# Nanobody variants against a Pseudomonas DUF1652 protein

The target was a DUF1652 domain-containing protein from Pseudomonas, possibly a single domain of it. Its site combined a strand and the loop after it with a helical surface bearing both hydrophobic and acidic side chains.

Target sequence: MTTPRMIANSFRNYLAGYDCLVSISDTHEVTLQFSSHVNPQENITIPGVALDLLANDEAVRRMSEVLHDEFALLLAGARRTPRIGRACS

Starting nanobody (VHH) sequence: QWQLVESGGGLVQAGGSLRLSCTASGFDLIYMRVGWYRQTAGNEREWVAFITSAGSTNYADSVKGRFTISRDNAKNTVYLQMNSLKPEDTAVYYCAAGVIFGGWESWGQGTPVTVSS

Predicted complex (target, then binder):
């Protein structure tokens, strides 16, 4: 039922100021790519998202609340926990 | 406020098994990918395994076939089942969780594992 276009449209309602490109893999994992309208250098990629977390508008709204907090931390440049590299993608 | 806590480490003989747990409080792991790492004294942390929010898993070659990562979202916990342990698996094991590629990650304090011959 849920398509990349439907998900992207839903994010537009909750994360103003960003475009969202949505891709769904053969294994039904979702990659979200956000680009800022105001700051073109701000490109944010979230791979490996469960499609269930994006199954309807309410699910996208809840995800958007999580992302809003993460985007705010990223813009502020603040880290509370030392970062030690990430698992490869 | 928000924490990751590793547990389940200890002393075990070669060939034995242990299950490590990584439990989050203050935030939901369902949105996050989680990785296990290990570190011996004087060396950089080595990636061991990860699991995506969607449940896909990947393993380092050195542990493939012996270790299994899994998640229990209801308990806000990720597990690392370690079977057929070798002395080379001796390390402090850490879990780390993150949402954004290249962004902020949360890390636990580590749980030591010793595998005796």
């Amino acid at each position: 039922m849920t398509t990349p276009r439907m998900i992207a449209n839903s994010f537009r309602n909750y994360l103003a100021g960003y475009d969202c490109l949505v891709s769904i893999s053969d294994t039904h994992e979702v990659t979200l790519q956000f680009s800022s309208h105001v700051n073109p250098q701000e490109n944010i990629t979230i791979p490996g998202v469960a499609l269930d977390l994006l199954a309807n508008d309410e699910a996208v709204r809840r995800m958007s609340e999580v992302l809003h907090d993460e985007f705010a931390l990223l813009l502020a440049g603040a880290r509370r926990t030392p970062r030690i590299g990430r698992a490869c993608s | 406020q928000w924490q990751l806590v590793e547990s389940g480490g200890g002393l075990v003989q070669a060939g034995g098994s242990l299950r490590l747990s990584c439990t989050a409080s203050g935030f939901d792991l369902i949105y996050m990918r989680v990785g296990w790492y290990r570190q011996t004294a004087g060396n950089e942390r080595e990636w061991v395994a990860f699991i995506t929010s969607a449940g896909s898993t990947n393993y380092a070659d050195s542990v493939k076939g012996r270790f299994t990562i899994s998640r229990d979202n209801a308990k806000n916990t990720v597990y690392l089942q370690m079977n057929s342990l070798k002395p080379e698996d001796t390390a402090v094991y850490y879990c780390a969780a993150g949402v954004i590629f290249g962004g902020w990650e949360s890390w636990g304090q580590g749980t030591p594992v010793t595998v005796s011959s």

All structures and effects on binding described here came from computation, not from experiment. Residues are numbered sequentially along each chain, without an antibody numbering scheme. Each step mutated the template, meaning the best nanobody up to that point, and was compared with it.

Step 1. Ser53Asp changed a CDR2 serine whose backbone was hydrogen-bonded to the backbone of target Gly48. The mutation was predicted to destabilize the complex greatly. No reliable pose emerged, so the new contacts were unknown. A carboxylate may have been costly to bury where the two backbones met.

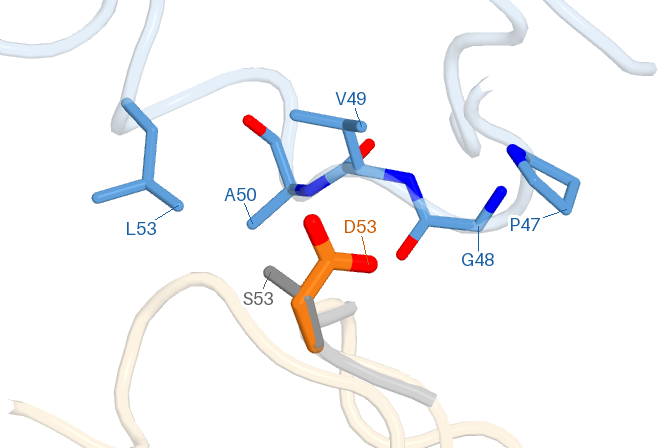
Ser53Asp laid onto the template's pose, with the old side chain gray, the new one orange and target residues, including Gly48, Val49 and Leu53, blue. The close-ups each come from a single predicted structure, whose polar contacts are dashed; only those that persist from model to model count as bonds in the text.

Step 2. Ser53Trp put a large aromatic residue at the same backbone contact with target Gly48. A severe destabilization was predicted, and the variant could not be placed on the target with confidence. The indole was probably too bulky to let CDR2 lie against the target loop.

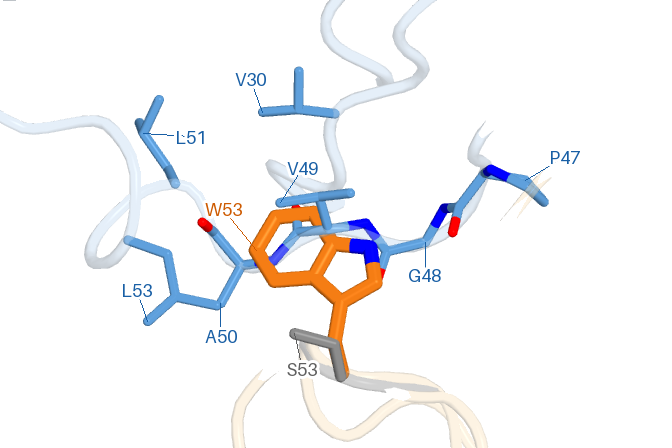
Ser53Trp laid onto the template's pose, near target Gly48, Val49 and Leu53.

Step 3. Ala54Gln altered the next CDR2 residue, which rested against target Glu29 and Ala50 and made its own backbone hydrogen bond to Gly48. The complex was predicted to be much less stable. With no dependable pose to inspect, the cause remained uncertain, but a space that suited a methyl group may have been too small for glutamine.

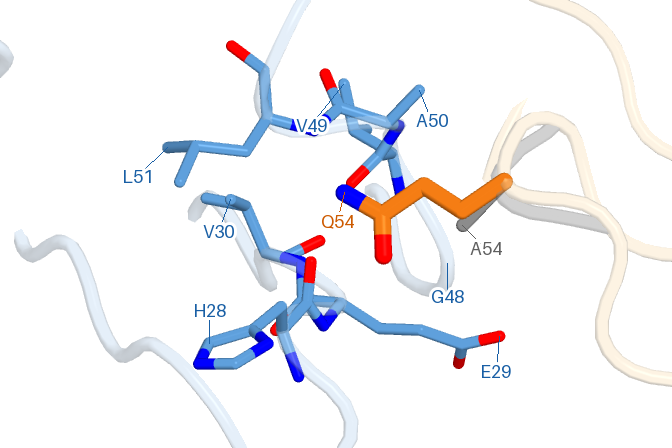
Ala54Gln superposed on the template's pose, with target Glu29, Gly48 and Ala50.

Step 4. Met32Tyr replaced a CDR1 methionine that had no consistent contact with the target. It was predicted to stabilize the complex greatly, and the variant became the template. Tyr32 lay against target Val66 and hydrogen-bonded to Glu70. A rigid ring tipped with a hydroxyl probably suited this helix, where a hydrophobic residue and an acid sat one turn apart. The pose also shifted, bringing binder Glu105 up against target Glu70.

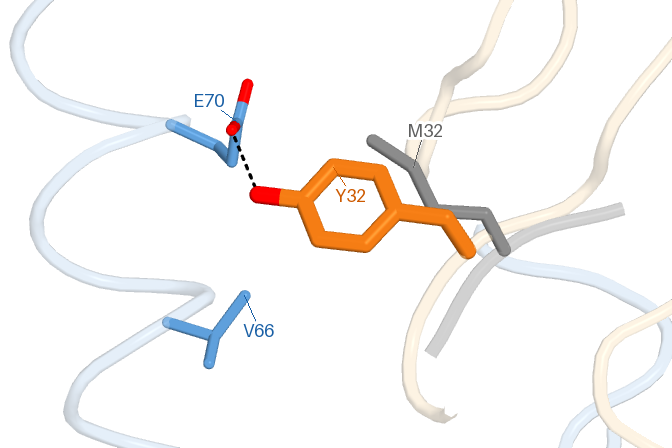
Met32Tyr with target Val66 and Glu70.

Step 5. Ser56Asp exchanged a CDR2 serine that was hydrogen-bonded to target Glu29. The prediction was a less stable complex, so serine stayed. Asp56 lost the hydrogen bond and placed a negative charge near that glutamate, probably turning an attraction into a repulsion.

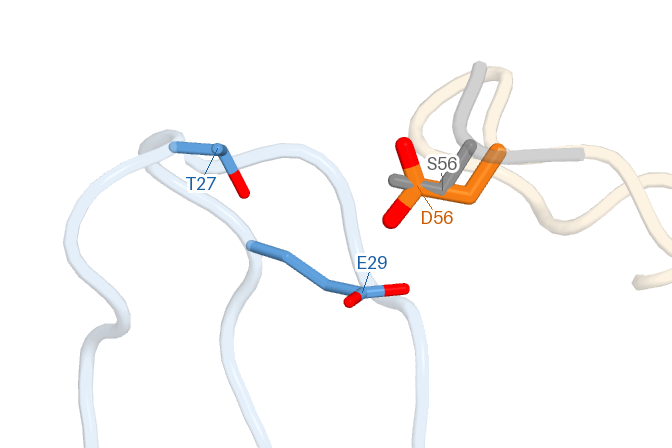
Ser56Asp beside target Thr27 and Glu29.

Step 6. Ala54Phe enlarged the alanine that touched target Glu29 and Ala50 and bonded to the Gly48 backbone. This was predicted to destabilize the complex strongly, and no trustworthy pose was found. Since polar glutamine and nonpolar phenylalanine fared alike, size was the likelier problem than polarity.

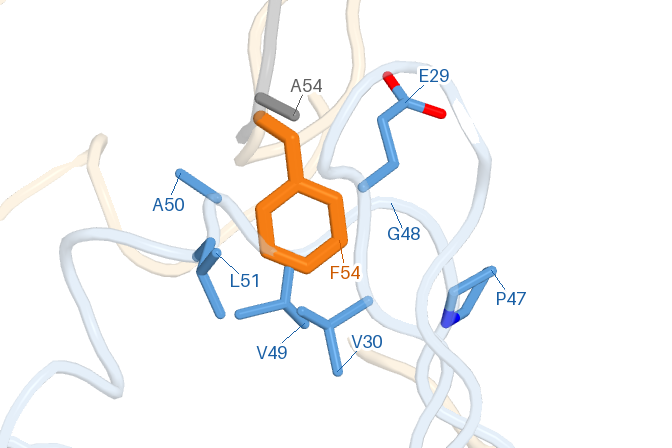
Ala54Phe laid onto the template's pose, among target Glu29, Gly48 and Ala50.

Step 7. Gly103His added a side chain at a CDR3 position with no lasting target contact. A large stabilization of the complex was predicted, and the mutation was carried forward. His103 packed against target Leu74 and Thr81, while binder Val99 gained a contact with target Leu67. The ring probably helped by covering surface that glycine could not reach, and replacing glycine may also have stiffened the loop.

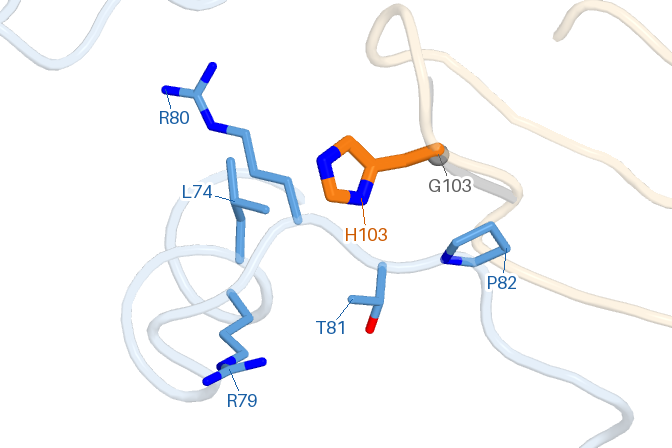
Gly103His with target Leu74 and the stretch from Arg79 to Pro82.

Step 8. Ile100Phe changed a CDR3 residue nestled among target Ile44, Ile46, Glu70, Phe71 and Leu74. It was predicted to destabilize the complex and was not kept. Phe100 reached the same target residues, but binder Val99 lost touch with target Leu67 and Glu70. The larger, flat ring may have fitted this mostly hydrophobic pocket only by displacing its neighbor.

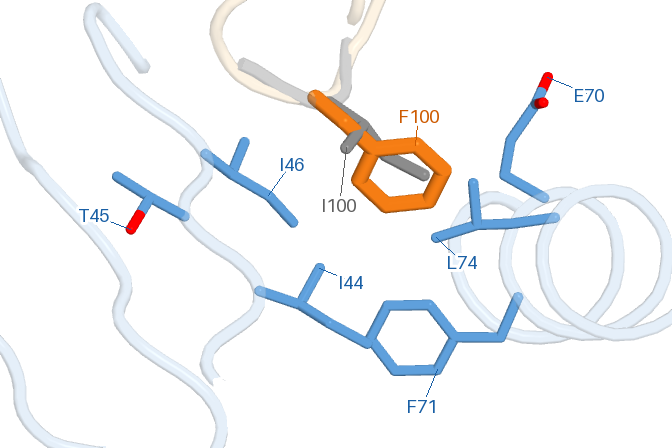
Ile100Phe among target Ile44, Ile46, Glu70, Phe71 and Leu74.

Step 9. Ser56Ile put a branched hydrophobic residue in place of the serine bonded to target Glu29. Predicted stability fell sharply. Ile56 touched the glutamate without a hydrogen bond, probably shielding the charge from water while offering it no partner. New contacts elsewhere, including binder Arg45 with target Ile84 and binder Trp47 with target Ala87, did not compensate.

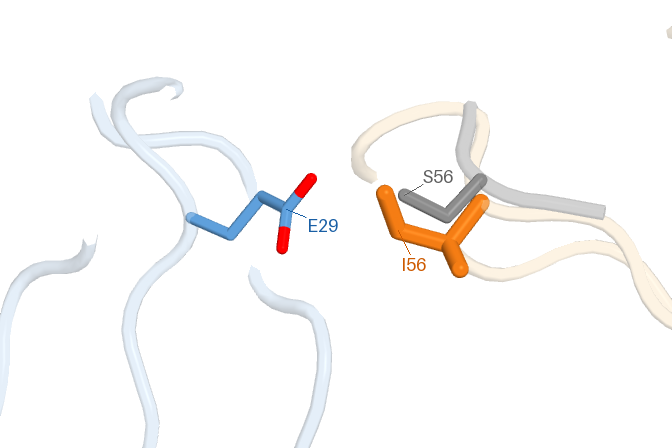
Ser56Ile next to target Glu29.

Step 10. Ser53Leu placed an aliphatic side chain on the residue paired with the backbone of target Gly48. The mutation was predicted to destabilize the complex. Leu53 kept the backbone bond and added packing against target Val49 and Leu53, while binder Trp107 lost its contact with target Ile84. These contacts did not clearly explain the result, although the aspartate and tryptophan variants also suggested a preference for a small, neutral residue.

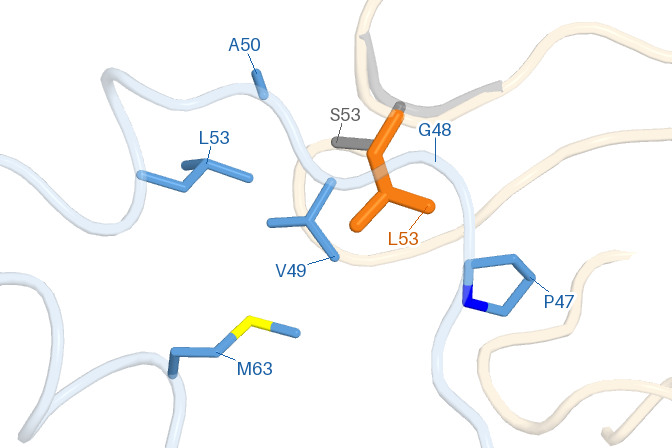
Ser53Leu with target Gly48, Val49 and Leu53.

Step 11. Glu105Ser replaced the CDR3 glutamate that lay against target Glu70, a residue of the same charge. The complex was predicted to become more stable, making this the new template. In a shifted pose, Ser105 hydrogen-bonded to target Glu70 and formed a backbone-to-backbone bond with target Arg80. Binder Tyr32 also gained packing against that glutamate, although binder Trp107 left target Ila84's neighborhood. Trading a repelling charge for a hydrogen-bond donor was the likely benefit.

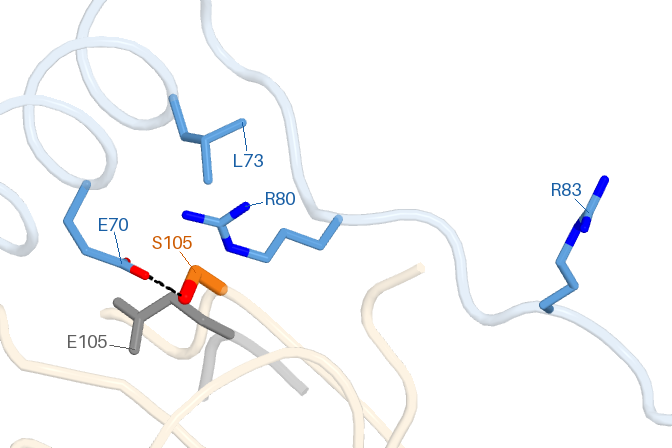
Glu105Ser with target Glu70, Leu73, Arg80 and Arg83.

Step 12. Phe101Val shrank a CDR3 residue that touched target Thr45 and Pro47 and paired with the Thr45 backbone. Predicted stability was essentially unchanged, and the template kept phenylalanine. Val101 preserved all these contacts, suggesting that the backbone pairing mattered more than the ring. Elsewhere, binder Ser53 gained a hydrogen bond to the backbone of target Ala50, while binder Val99 and Ile100 lost contact with target Ile46.

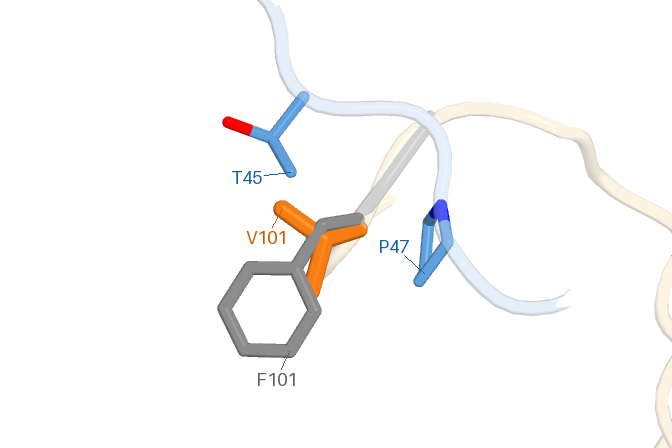
Phe101Val beside target Thr45 and Pro47.

Step 13. Thr52Leu altered a CDR2 threonine that hydrogen-bonded to target Glu29 and rested on Gly48. It was predicted neither to stabilize nor to destabilize the complex appreciably, so threonine remained. Leu52 kept only the contact with target Gly48. The lost hydrogen bond apparently mattered less than the one from binder Ser56 to the same glutamate.

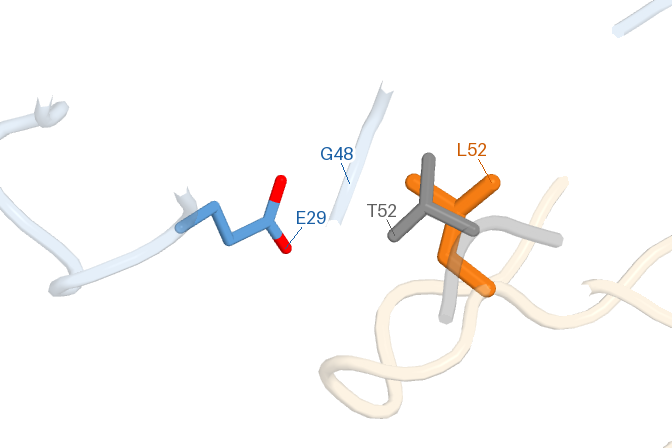
Thr52Leu with target Glu29 and Gly48.

Step 14. Ser105Asp changed the serine bonded to target Glu70 and to the Arg80 backbone. Destabilization was predicted, and the template stood. Asp105 made neither bond and sat close to the charge of target Glu70. As the pose moved, binder Tyr32 lost its packing on target Val66 and Glu70, and binder Ile100 parted from target Ile46. Both acids ranked below serine here, which pointed to charge more than length as the cause.

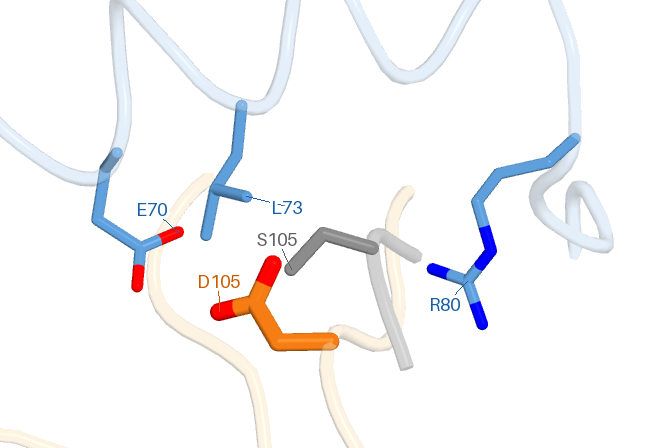
Ser105Asp near target Glu70, Leu73 and Arg80.

Step 15. Tyr31Phe removed the hydroxyl from a CDR1 ring lying on target Leu53, Met63 and Val66. The complex was predicted to be about as stable as before, and the mutation was not adopted. Phe31 held those contacts in a shifted pose and also reached target Arg62. The ring, and not its hydroxyl, seemed to do the work on this hydrophobic patch.

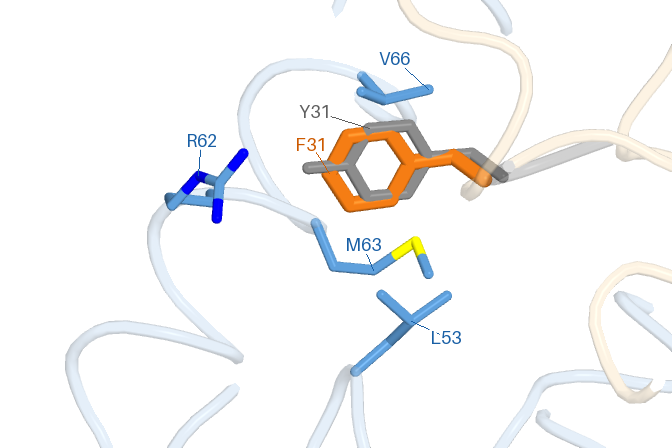
Tyr31Phe with target Leu53, Arg62, Met63 and Val66.

Step 16. Val99Phe enlarged a CDR3 valine in contact with target Ile46 and Glu70. It was predicted to destabilize the complex. Phe99 additionally reached target Met63, Val66 and Leu67, but the pose shifted, with binder Ile100 losing target Ile46 and binder Trp107 gaining target Ile84. The ring may have wedged the surfaces out of their best fit despite touching more residues.

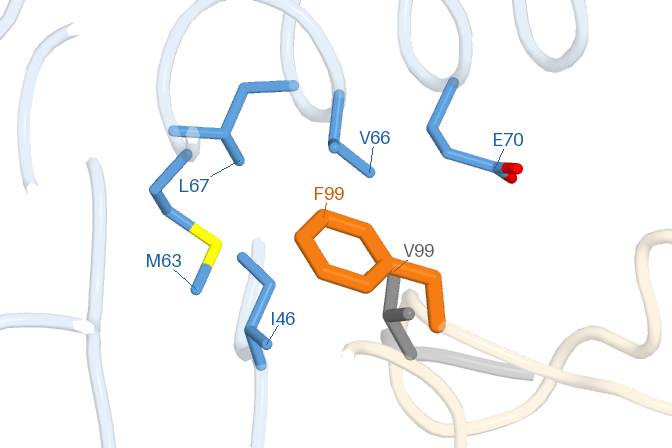
Val99Phe among target Ile46, Met63, Val66, Leu67 and Glu70.

Step 17. Val99Ile added one carbon to the same valine between target Ile46 and Glu70. No real change in stability was predicted, and valine was retained. Ile99 kept both contacts and reached target Leu67, while binder Ile100 again lost target Ile46. That loss alone was therefore unlikely to explain the phenylalanine result, and the position appeared to have room for a little extra bulk but not for a ring.

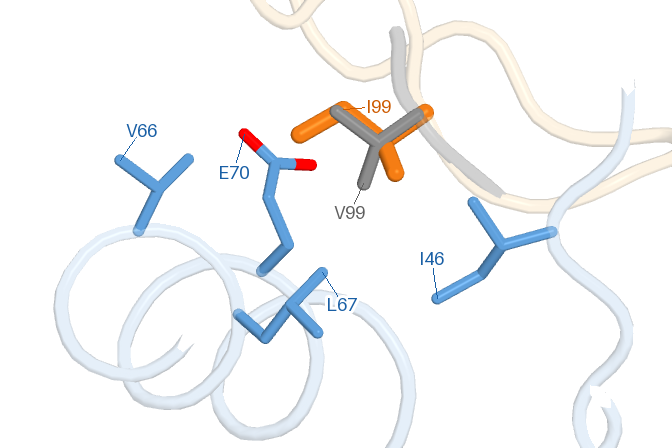
Val99Ile with target Ile46, Val66, Leu67 and Glu70.

The best design overall was the template from step 11, Met32Tyr/Gly103His/Glu105Ser. Together these mutations were predicted to stabilize the complex greatly relative to the start, and the interface was modelled with confidence.

Final nanobody sequence: QWQLVESGGGLVQAGGSLRLSCTASGFDLIYYRVGWYRQTAGNEREWVAFITSAGSTNYADSVKGRFTISRDNAKNTVYLQMNSLKPEDTAVYYCAAGVIFGHWSSWGQGTPVTVSS

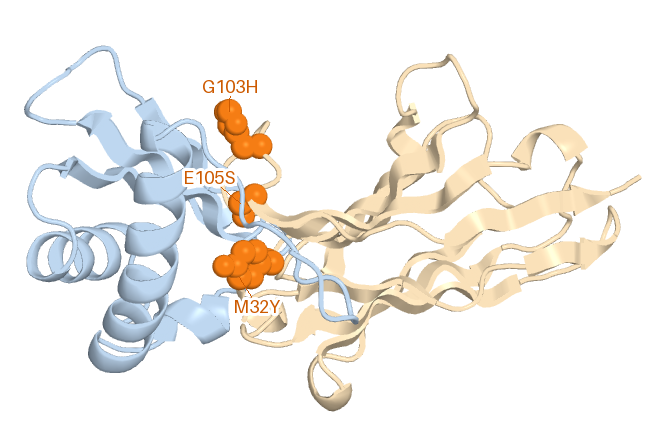
The whole final complex, with the target pale blue, the binder pale orange and the side chains from Met32Tyr/Gly103His/Glu105Ser as orange spheres.

Against this target, the predictions favored a binder that covered the hydrophobic surface while offering neutral hydrogen-bond donors to the glutamates. Target Glu70 was best served by binder Tyr32 and Ser105, and target Glu29 by binder Ser56. Packing came from an aromatic ring at binder position 31, valine or isoleucine at 99, isoleucine at 100, and histidine at 103 against target Leu74. Backbone hydrogen bonds tied the small binder residues Ser53 and Ala54 to target Gly48, and binder position 101 to target Thr45. Valine was tolerated at 101, as was leucine at 52.

In the binder, the predictions disfavored acids at 56 and 105, isoleucine at 56, larger or charged replacements at 53, larger ones at 54, and phenylalanine at 99 or 100. Added bulk was favored where the old residue had made no consistent contact, and was neutral or harmful where it already met the target.